A leucine on one of the target's helices lies beneath three side chains of the starting binder, with polar residues close by. The target is a GNAT family N-acetyltransferase from Alteribacter, possibly a single domain of it, and the binder is a 63-residue minibinder.

Target sequence: MFDWKWMTKEDALTIANWEYEKPYDFYNMNEDSEDLDEFLNPFNWKHMCTAYMDGRLAGFAVFKKSDETNEVEVSLGLRPDLTGKGFGTAFVETTMDKAFENGHVDVLVINVAAFNQRAISVYERTGFRKTAAYLQKTNQSSYPFVKMKKVSKMEISK

Starting binder: FDDEFGLTPEQRRALEEAYENGSIRELFKARHEIVRRNRMSPEKAERLKQRALELASEILDRQ

A model of the two together, with the target as the first chain:
């Protein structure tokens, strides 16, 4: 059971301090100064939400409009100690519900590092499909990424 | 920073420099290294984390 809130300074600092076990330390916010600076910029918090489970900060999501009409790119993460424990599917499902609640979203887009087969499997189980592969510049290098998309149920009925 | 954390002079300097320079990134890096190297109890590690978060909040408020 996840409860959503808008990003706050306290939560943003807490999340920025998270450390994941290898190889997922690739996603540590504090390892990339550009990612950290963007995340801690209060202007960007209007696009960010936190998820709470049992009254504790459990995860976050960032919602950005993509270059495509009615597409929203989603970036998300669970608290490190919750990862690999079966919460991923439920977390992605609640994130999708949050993304669609505003009524103007036809397609969700997630860009995920190709090595992260655990996350890719969760996205596939929740209805995302691989649509592209590309090299992404991050952590001062280039890494293989996969673009994944999910179409809204309303879009399907058309 | 209190003596309860068992900071070496080098560790204390690293935290102080990060705070003086307004670098949240270096502040969090120093905190993580201290907890790892000093093998802090979970309770002591949490207190250091909370202190580091307080200092990071002060840095953001000034920027």
């Amino acid at each position: 059971m996840f409860d959503w809130k808008w990003m706050t300074k306290e939560d943003a600092l807490t999340i920025a301090n998270w450390e994941y076990e290898k190889p997922y330390d690739f996603y540590n916010m504090n390892e990339d100064s550009e990612d950290l600076d963007e995340f801690l910029n209060p202007f960007n918090w209007k696009h960010m939400c936190t998820a709470y489970m049992d009254g504790r900060l459990a995860g976050f999501a960032v919602f950005k409009k993509s270059d495509e009409t009615n597409e929203v790119e989603v970036s998300l993460g669970l608290r490190p100690d919750l990862t690999g424990k079966g919460f991923g599917t439920a977390f992605v499902e609640t994130t999708m519900d949050k993304a669609f609640e505003n009524g103007h979203v036809d397609v969700l887009v997630i860009n995920v590092a190709a090595f992260n087969q655990r996350a890719i499997s969760v996205y596939e189980r929740t209805g995302f499909r691989k649509t592209a592969a590309y090299l992404q510049k991050t952590n001062q290098s280039s890494y293989p990424f996969v673009k994944m998309k999910k179409v809204s149920k309303m879009e399907i009925s058309k | 920073f209190d003596d309860e954390f068992g900071l070496t002079p080098e560790q204390r300097r690293a935290l102080e420099e990060a705070y003086e320079n307004g670098s949240i990134r270096e502040l969090f890096k120093a905190r993580h290294e201290i907890v790892r190297r000093n093998r802090m109890s979970p309770e002591k590690a949490e207190r250091l984390k909370q202190r580091a978060l307080e200092l990071a909040s002060e840095i953001l408020d000034r920027q």

Every structure and binding outcome here comes from computation, and none has been measured.

The leucine is target L13, covered by L53, A56 and L60 of binder helix 3. On that helix, S57 hydrogen-bonds to target K9 and D61 forms a salt bridge with it. Binder helix 2 supplies I24, R25, F28 and H32, which reach target L40, N30, N17 and E19, among others. Each mutant is compared with the parent, meaning the best design so far.

## Mutant 1: L48→F

The predicted binding call for L48→F is no change. Neither side chain at this helix 3 position keeps steady contact with the target. Binder R31 picks up a hydrogen bond to target N17, without evident benefit, and the parent stays.

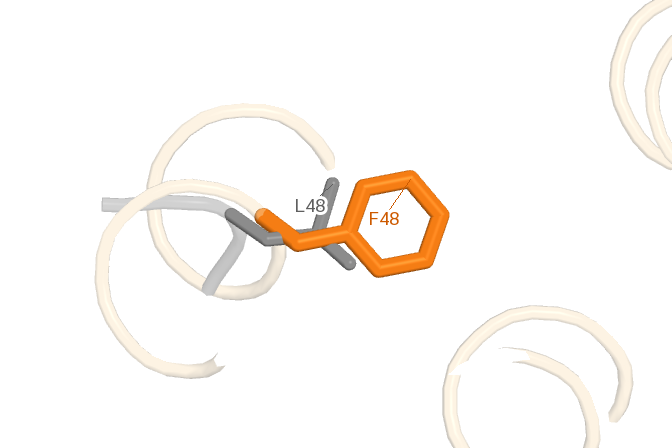
L48→F, with no target residue near enough to draw; close-ups show the old side chain in gray, the new in orange and target residues in blue. In every panel, a dashed line is a polar contact in that particular model; a bond that most other predictions lack is treated as absent in the text.

## Mutant 2: R25→A

Against the parent, R25→A likely loses on predicted binding. The arginine lies against target S33 and L36 and hydrogen-bonds with target N30. With alanine, the binder cannot be placed reliably, perhaps because a methyl group covers too little of this surface. R25 stays.

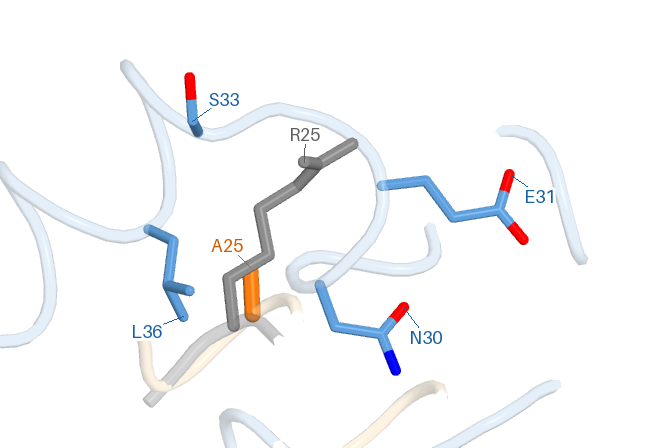
R25→A beside target N30, E31, S33 and L36.

## Mutant 3: F28→H

Incorporating F28→H is predicted to reduce affinity. The phenylalanine rests on target A16, N17 and N30, whereas the mutant has no dependable docking position. Histidine is also a flat ring, but smaller and more polar, and it probably costs more to bury. F28 stays.

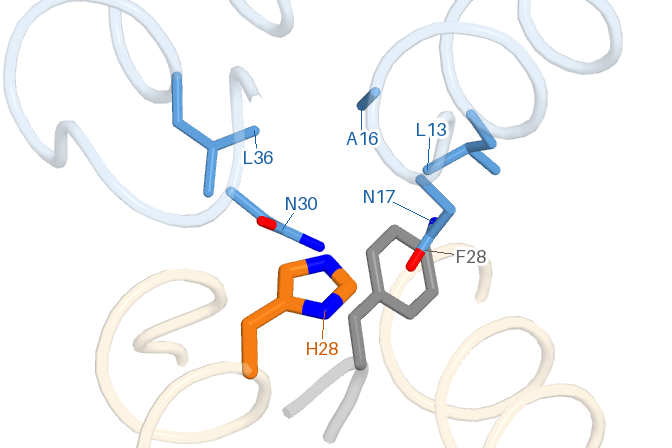
F28→H among target L13, A16, N17, N30 and L36.

## Mutant 4: I24→V

For I24→V, the computed call is a loss. The isoleucine makes a hydrophobic contact with target L40, and the valine mutant yields no trustworthy complex. Removing one carbon may loosen that contact in this parent, which is retained.

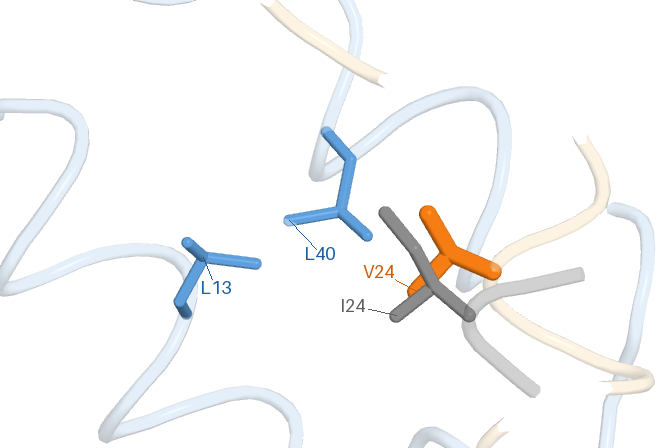
I24→V near target L13 and L40.

## Mutant 5: Q11→E

Q11→E likely beats the parent on predicted binding. Neither residue at this helix 1 position touches the target steadily, so contacts do not explain the gain. The added negative charge might act indirectly, for example by steadying the binder's fold. This mutant becomes the parent.

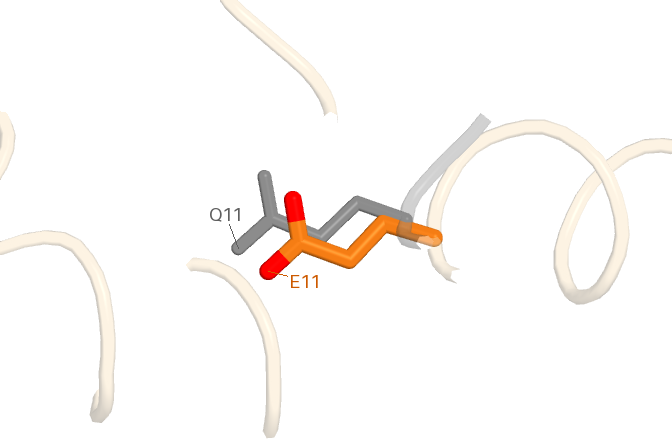
Q11→E, with no target residue within drawing range.

## Mutant 6: L53→A

Introducing L53→A is expected to reduce affinity sharply. The leucine sits against target L13, and without it no convincing binding arrangement emerges. Two touching leucines shield each other from water, and alanine is presumably too short to do so. L53 stays.

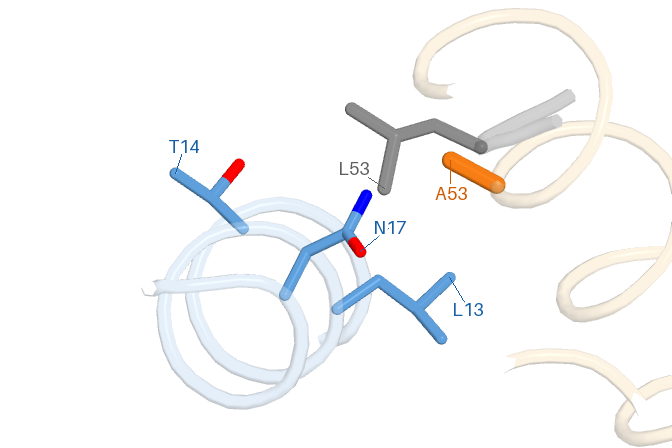
L53→A facing target L13, T14 and N17.

## Mutant 7: F28→I

The modelled call for F28→I is a loss. Isoleucine still reaches target A16, N17 and N30, but the backbone hydrogen bond from binder R25 to target N30 disappears. Hydrophobicity alone seems insufficient: a branched side chain may seat helix 2 differently from a broad ring. The parent stays.

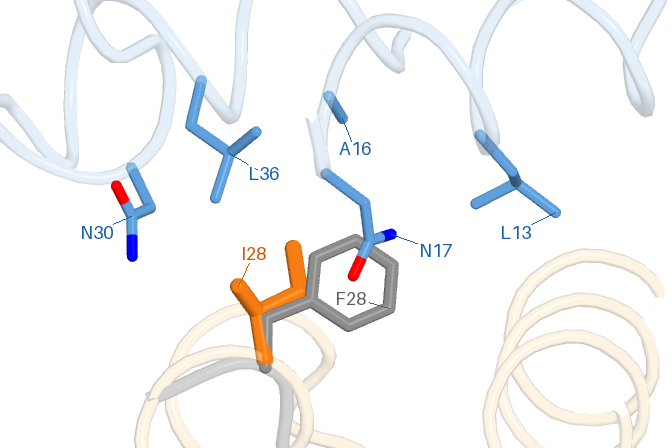
F28→I among target L13, A16, N17, N30 and L36.

## Mutant 8: R31→Q

Against the parent, R31→Q likely wins on predicted binding, and by a wide margin. The arginine, on helix 2, only grazes target N17 and E19, while glutamine hydrogen-bonds to N17. Amides pair well because each can both donate and accept hydrogen bonds.

Other contacts appear too. Binder H32 bonds to the backbone of target N17, binder K49 leans on that asparagine, and binder R36 forms a salt bridge with target E19. The shorter, neutral side chain may let this whole region settle into place. The mutant, carrying E11 and Q31, becomes the parent.

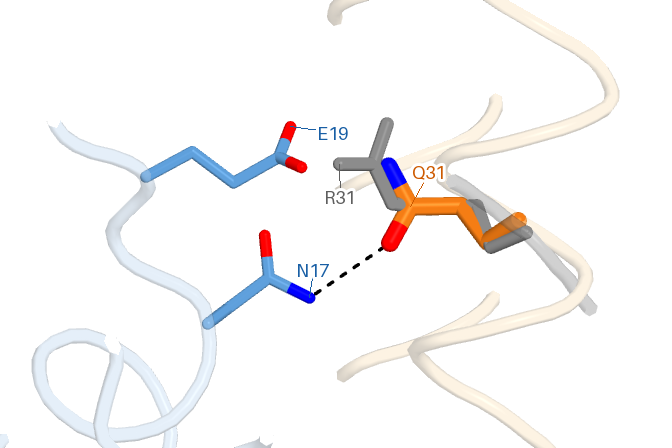
R31→Q next to target N17 and E19.

## Mutant 9: R36→K

Incorporating R36→K is not expected to alter affinity. Lysine keeps the positive charge on helix 2 but loses the salt bridge to target E19. That bridge therefore seems to contribute little, as is common for ion pairs exposed to water. The parent keeps R36.

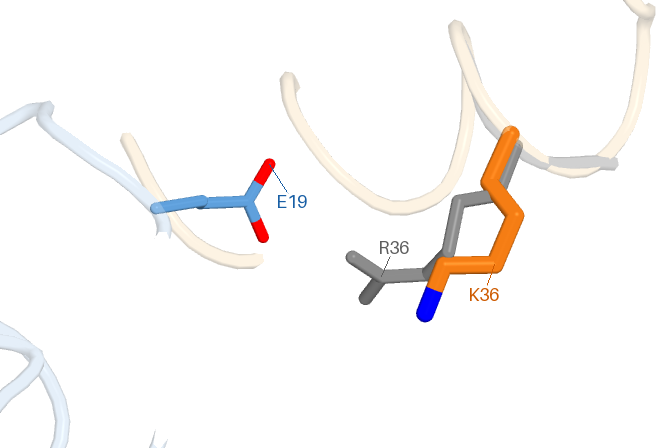
R36→K near target E19.

## Mutant 10: R25→Y

For R25→Y, the predicted call is no change. Like arginine, tyrosine covers target N30, S33 and L36, and the bond from its own backbone to N30 persists. The hydrogen bond to the backbone of N30 is lost. Read alongside alanine, this suggests that coverage matters more than charge. The parent stays.

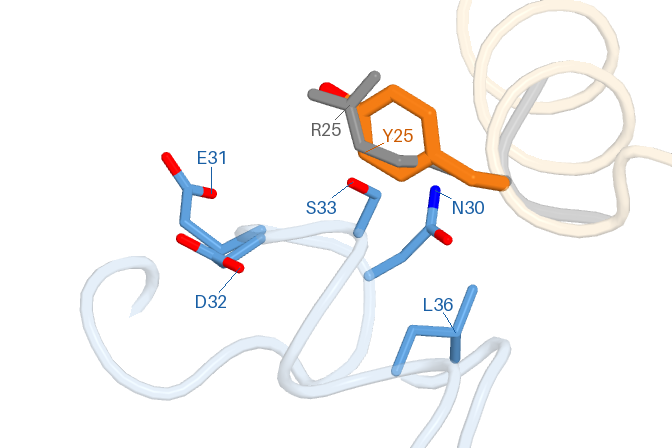
R25→Y beside target N30, E31, D32, S33 and L36.

## Mutant 11: L53→F

L53→F likely loses heavily to the parent on predicted binding. Leucine now touches target L13 and N17, whereas phenylalanine touches target E10 and L13. Binder R25 loses its backbone bond to target N30, binder F28 leaves N30, and binder H32 loses its bond to target E19. The ring probably fits poorly and displaces helix 2. With smaller and larger replacements both unfavorable, L53 stays.

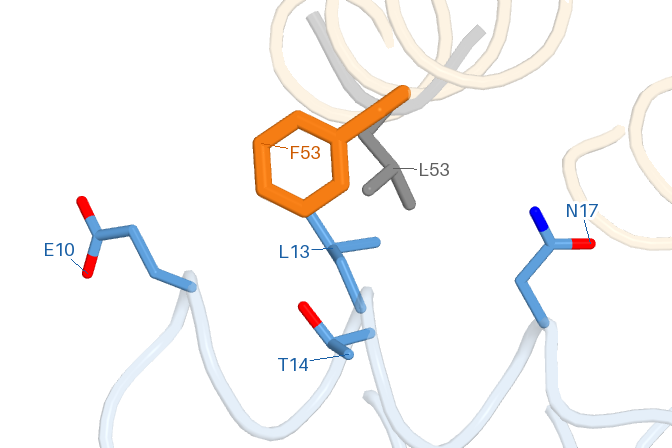
L53→F facing target E10, L13, T14 and N17.

## Mutant 12: Q31→A

Introducing Q31→A is predicted to cut affinity greatly. Alanine cannot hydrogen-bond to target N17. The R25 backbone bond and F28 contact from the binder to target N30 also go, as does the binder R36 bridge to target E19. Glutamine's advantage thus appears to come from its amide, beyond simply removing arginine's bulk. Q31 stays.

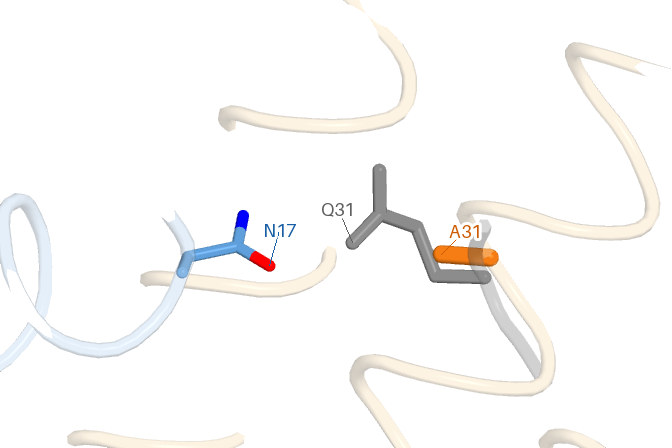
Q31→A next to target N17.

## Mutant 13: I24→V

On the current parent, the computed call for I24→V is no change. Valine keeps the contact with target L40, although binder L60 loses touch with target W45. The same replacement was a predicted loss before E11 and Q31 arrived, so a better-anchored interface may absorb the missing carbon. I24 is retained.

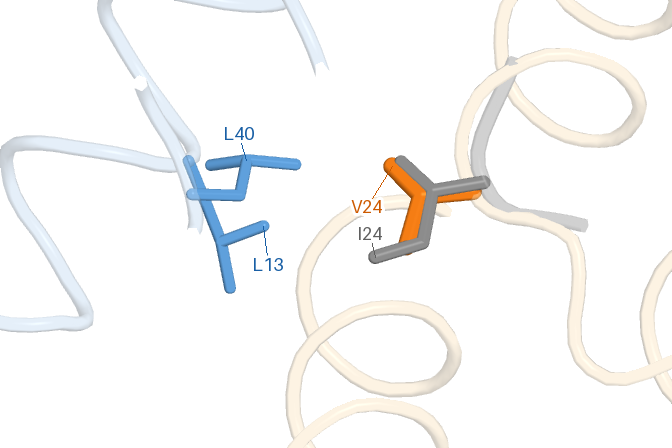
I24→V in the current parent, near target L13 and L40.

## Mutant 14: R25→H

Against the parent, R25→H likely ties on predicted binding. Histidine preserves both hydrogen bonds with target N30, adds another and still lies against target S33. It no longer reaches target L36, and binder L60 leaves target W45. These differences may offset one another, and the parent stays.

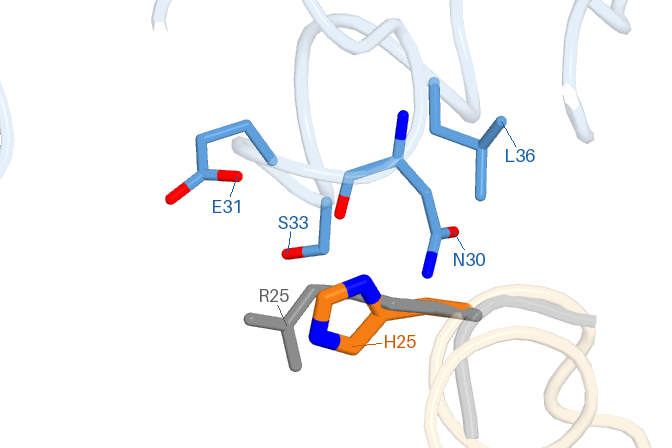
R25→H beside target N30, E31, S33 and L36.

## Mutant 15: K49→R

Incorporating K49→R should not alter modelled affinity. Both residues lean from helix 3 onto target N17. Each has a long aliphatic stem and a positive tip, so they plausibly do the same job. K49 stays.

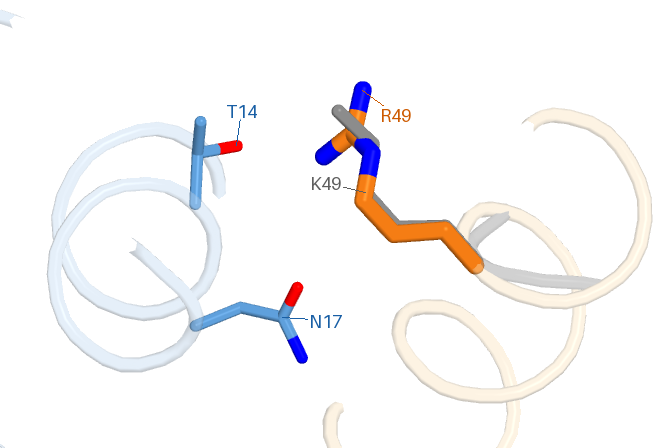
K49→R near target T14 and N17.

## Mutant 16: F28→V

The predicted call for F28→V is a loss. Valine touches target N17 and N30 but falls short of A16. Together with histidine and isoleucine, it suggests that this patch prefers a large, flat, nonpolar side chain. F28 stays.

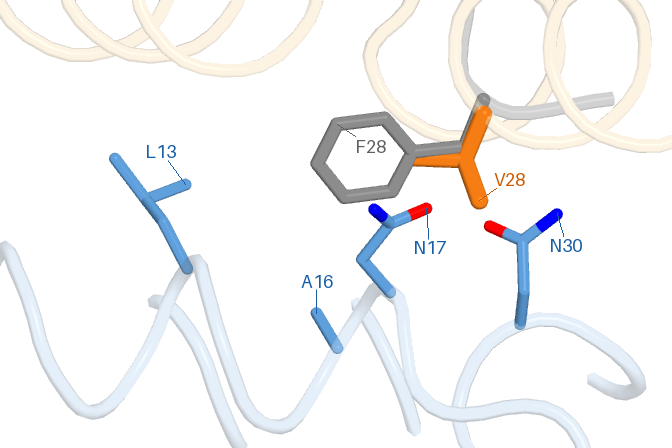
F28→V among target L13, A16, N17 and N30.

## Mutant 17: A56→M

A56→M likely falls far behind the parent on predicted binding. Both residues touch target L13, and in the mutant binder F28 gains contact with target L36. However, binder R25 loses both hydrogen bonds with target N30, and binder R36 loses its bridge to target E19. Methionine probably acts as a wedge where only a small side chain fits. A56 stays.

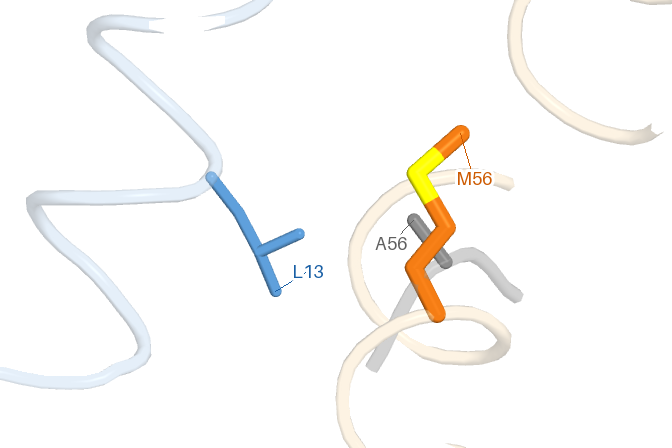
A56→M facing target L13.

## What the target asks of a binder

The best design carries Q11→E and R31→Q. It is predicted to bind far better than the start, with a confidently modelled interface.

Final binder: FDDEFGLTPEERRALEEAYENGSIRELFKAQHEIVRRNRMSPEKAERLKQRALELASEILDRQ

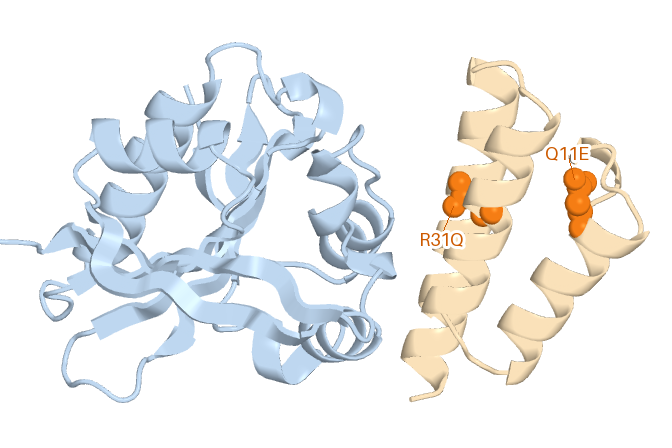
The final complex, with the target in pale blue, the binder in pale orange and side chains that differ from the start as orange spheres.

The predictions favor a close hydrophobic fit around target L13, with leucine at binder position 53 and a small residue at 56. They favor phenylalanine at binder 28, over target A16, N17 and N30, and glutamine at binder 31, bonded to target N17. Binder 25 appears to need a sizeable side chain by target N30, with arginine, tyrosine and histidine all serving. Glutamate at binder 11 is favored for reasons the contacts leave open.

There is more latitude at binder 36 and 49, where lysine and arginine interchange, and at 48. Isoleucine is the safer choice at binder 24, against target L40. Binder H32, S57, L60 and D61 also make contacts, but their importance is untested.

The predictions argue against shrinking or enlarging binder L53, adding bulk at A56, replacing F28 with a smaller or more polar residue, and trimming R25 or Q31 to alanine.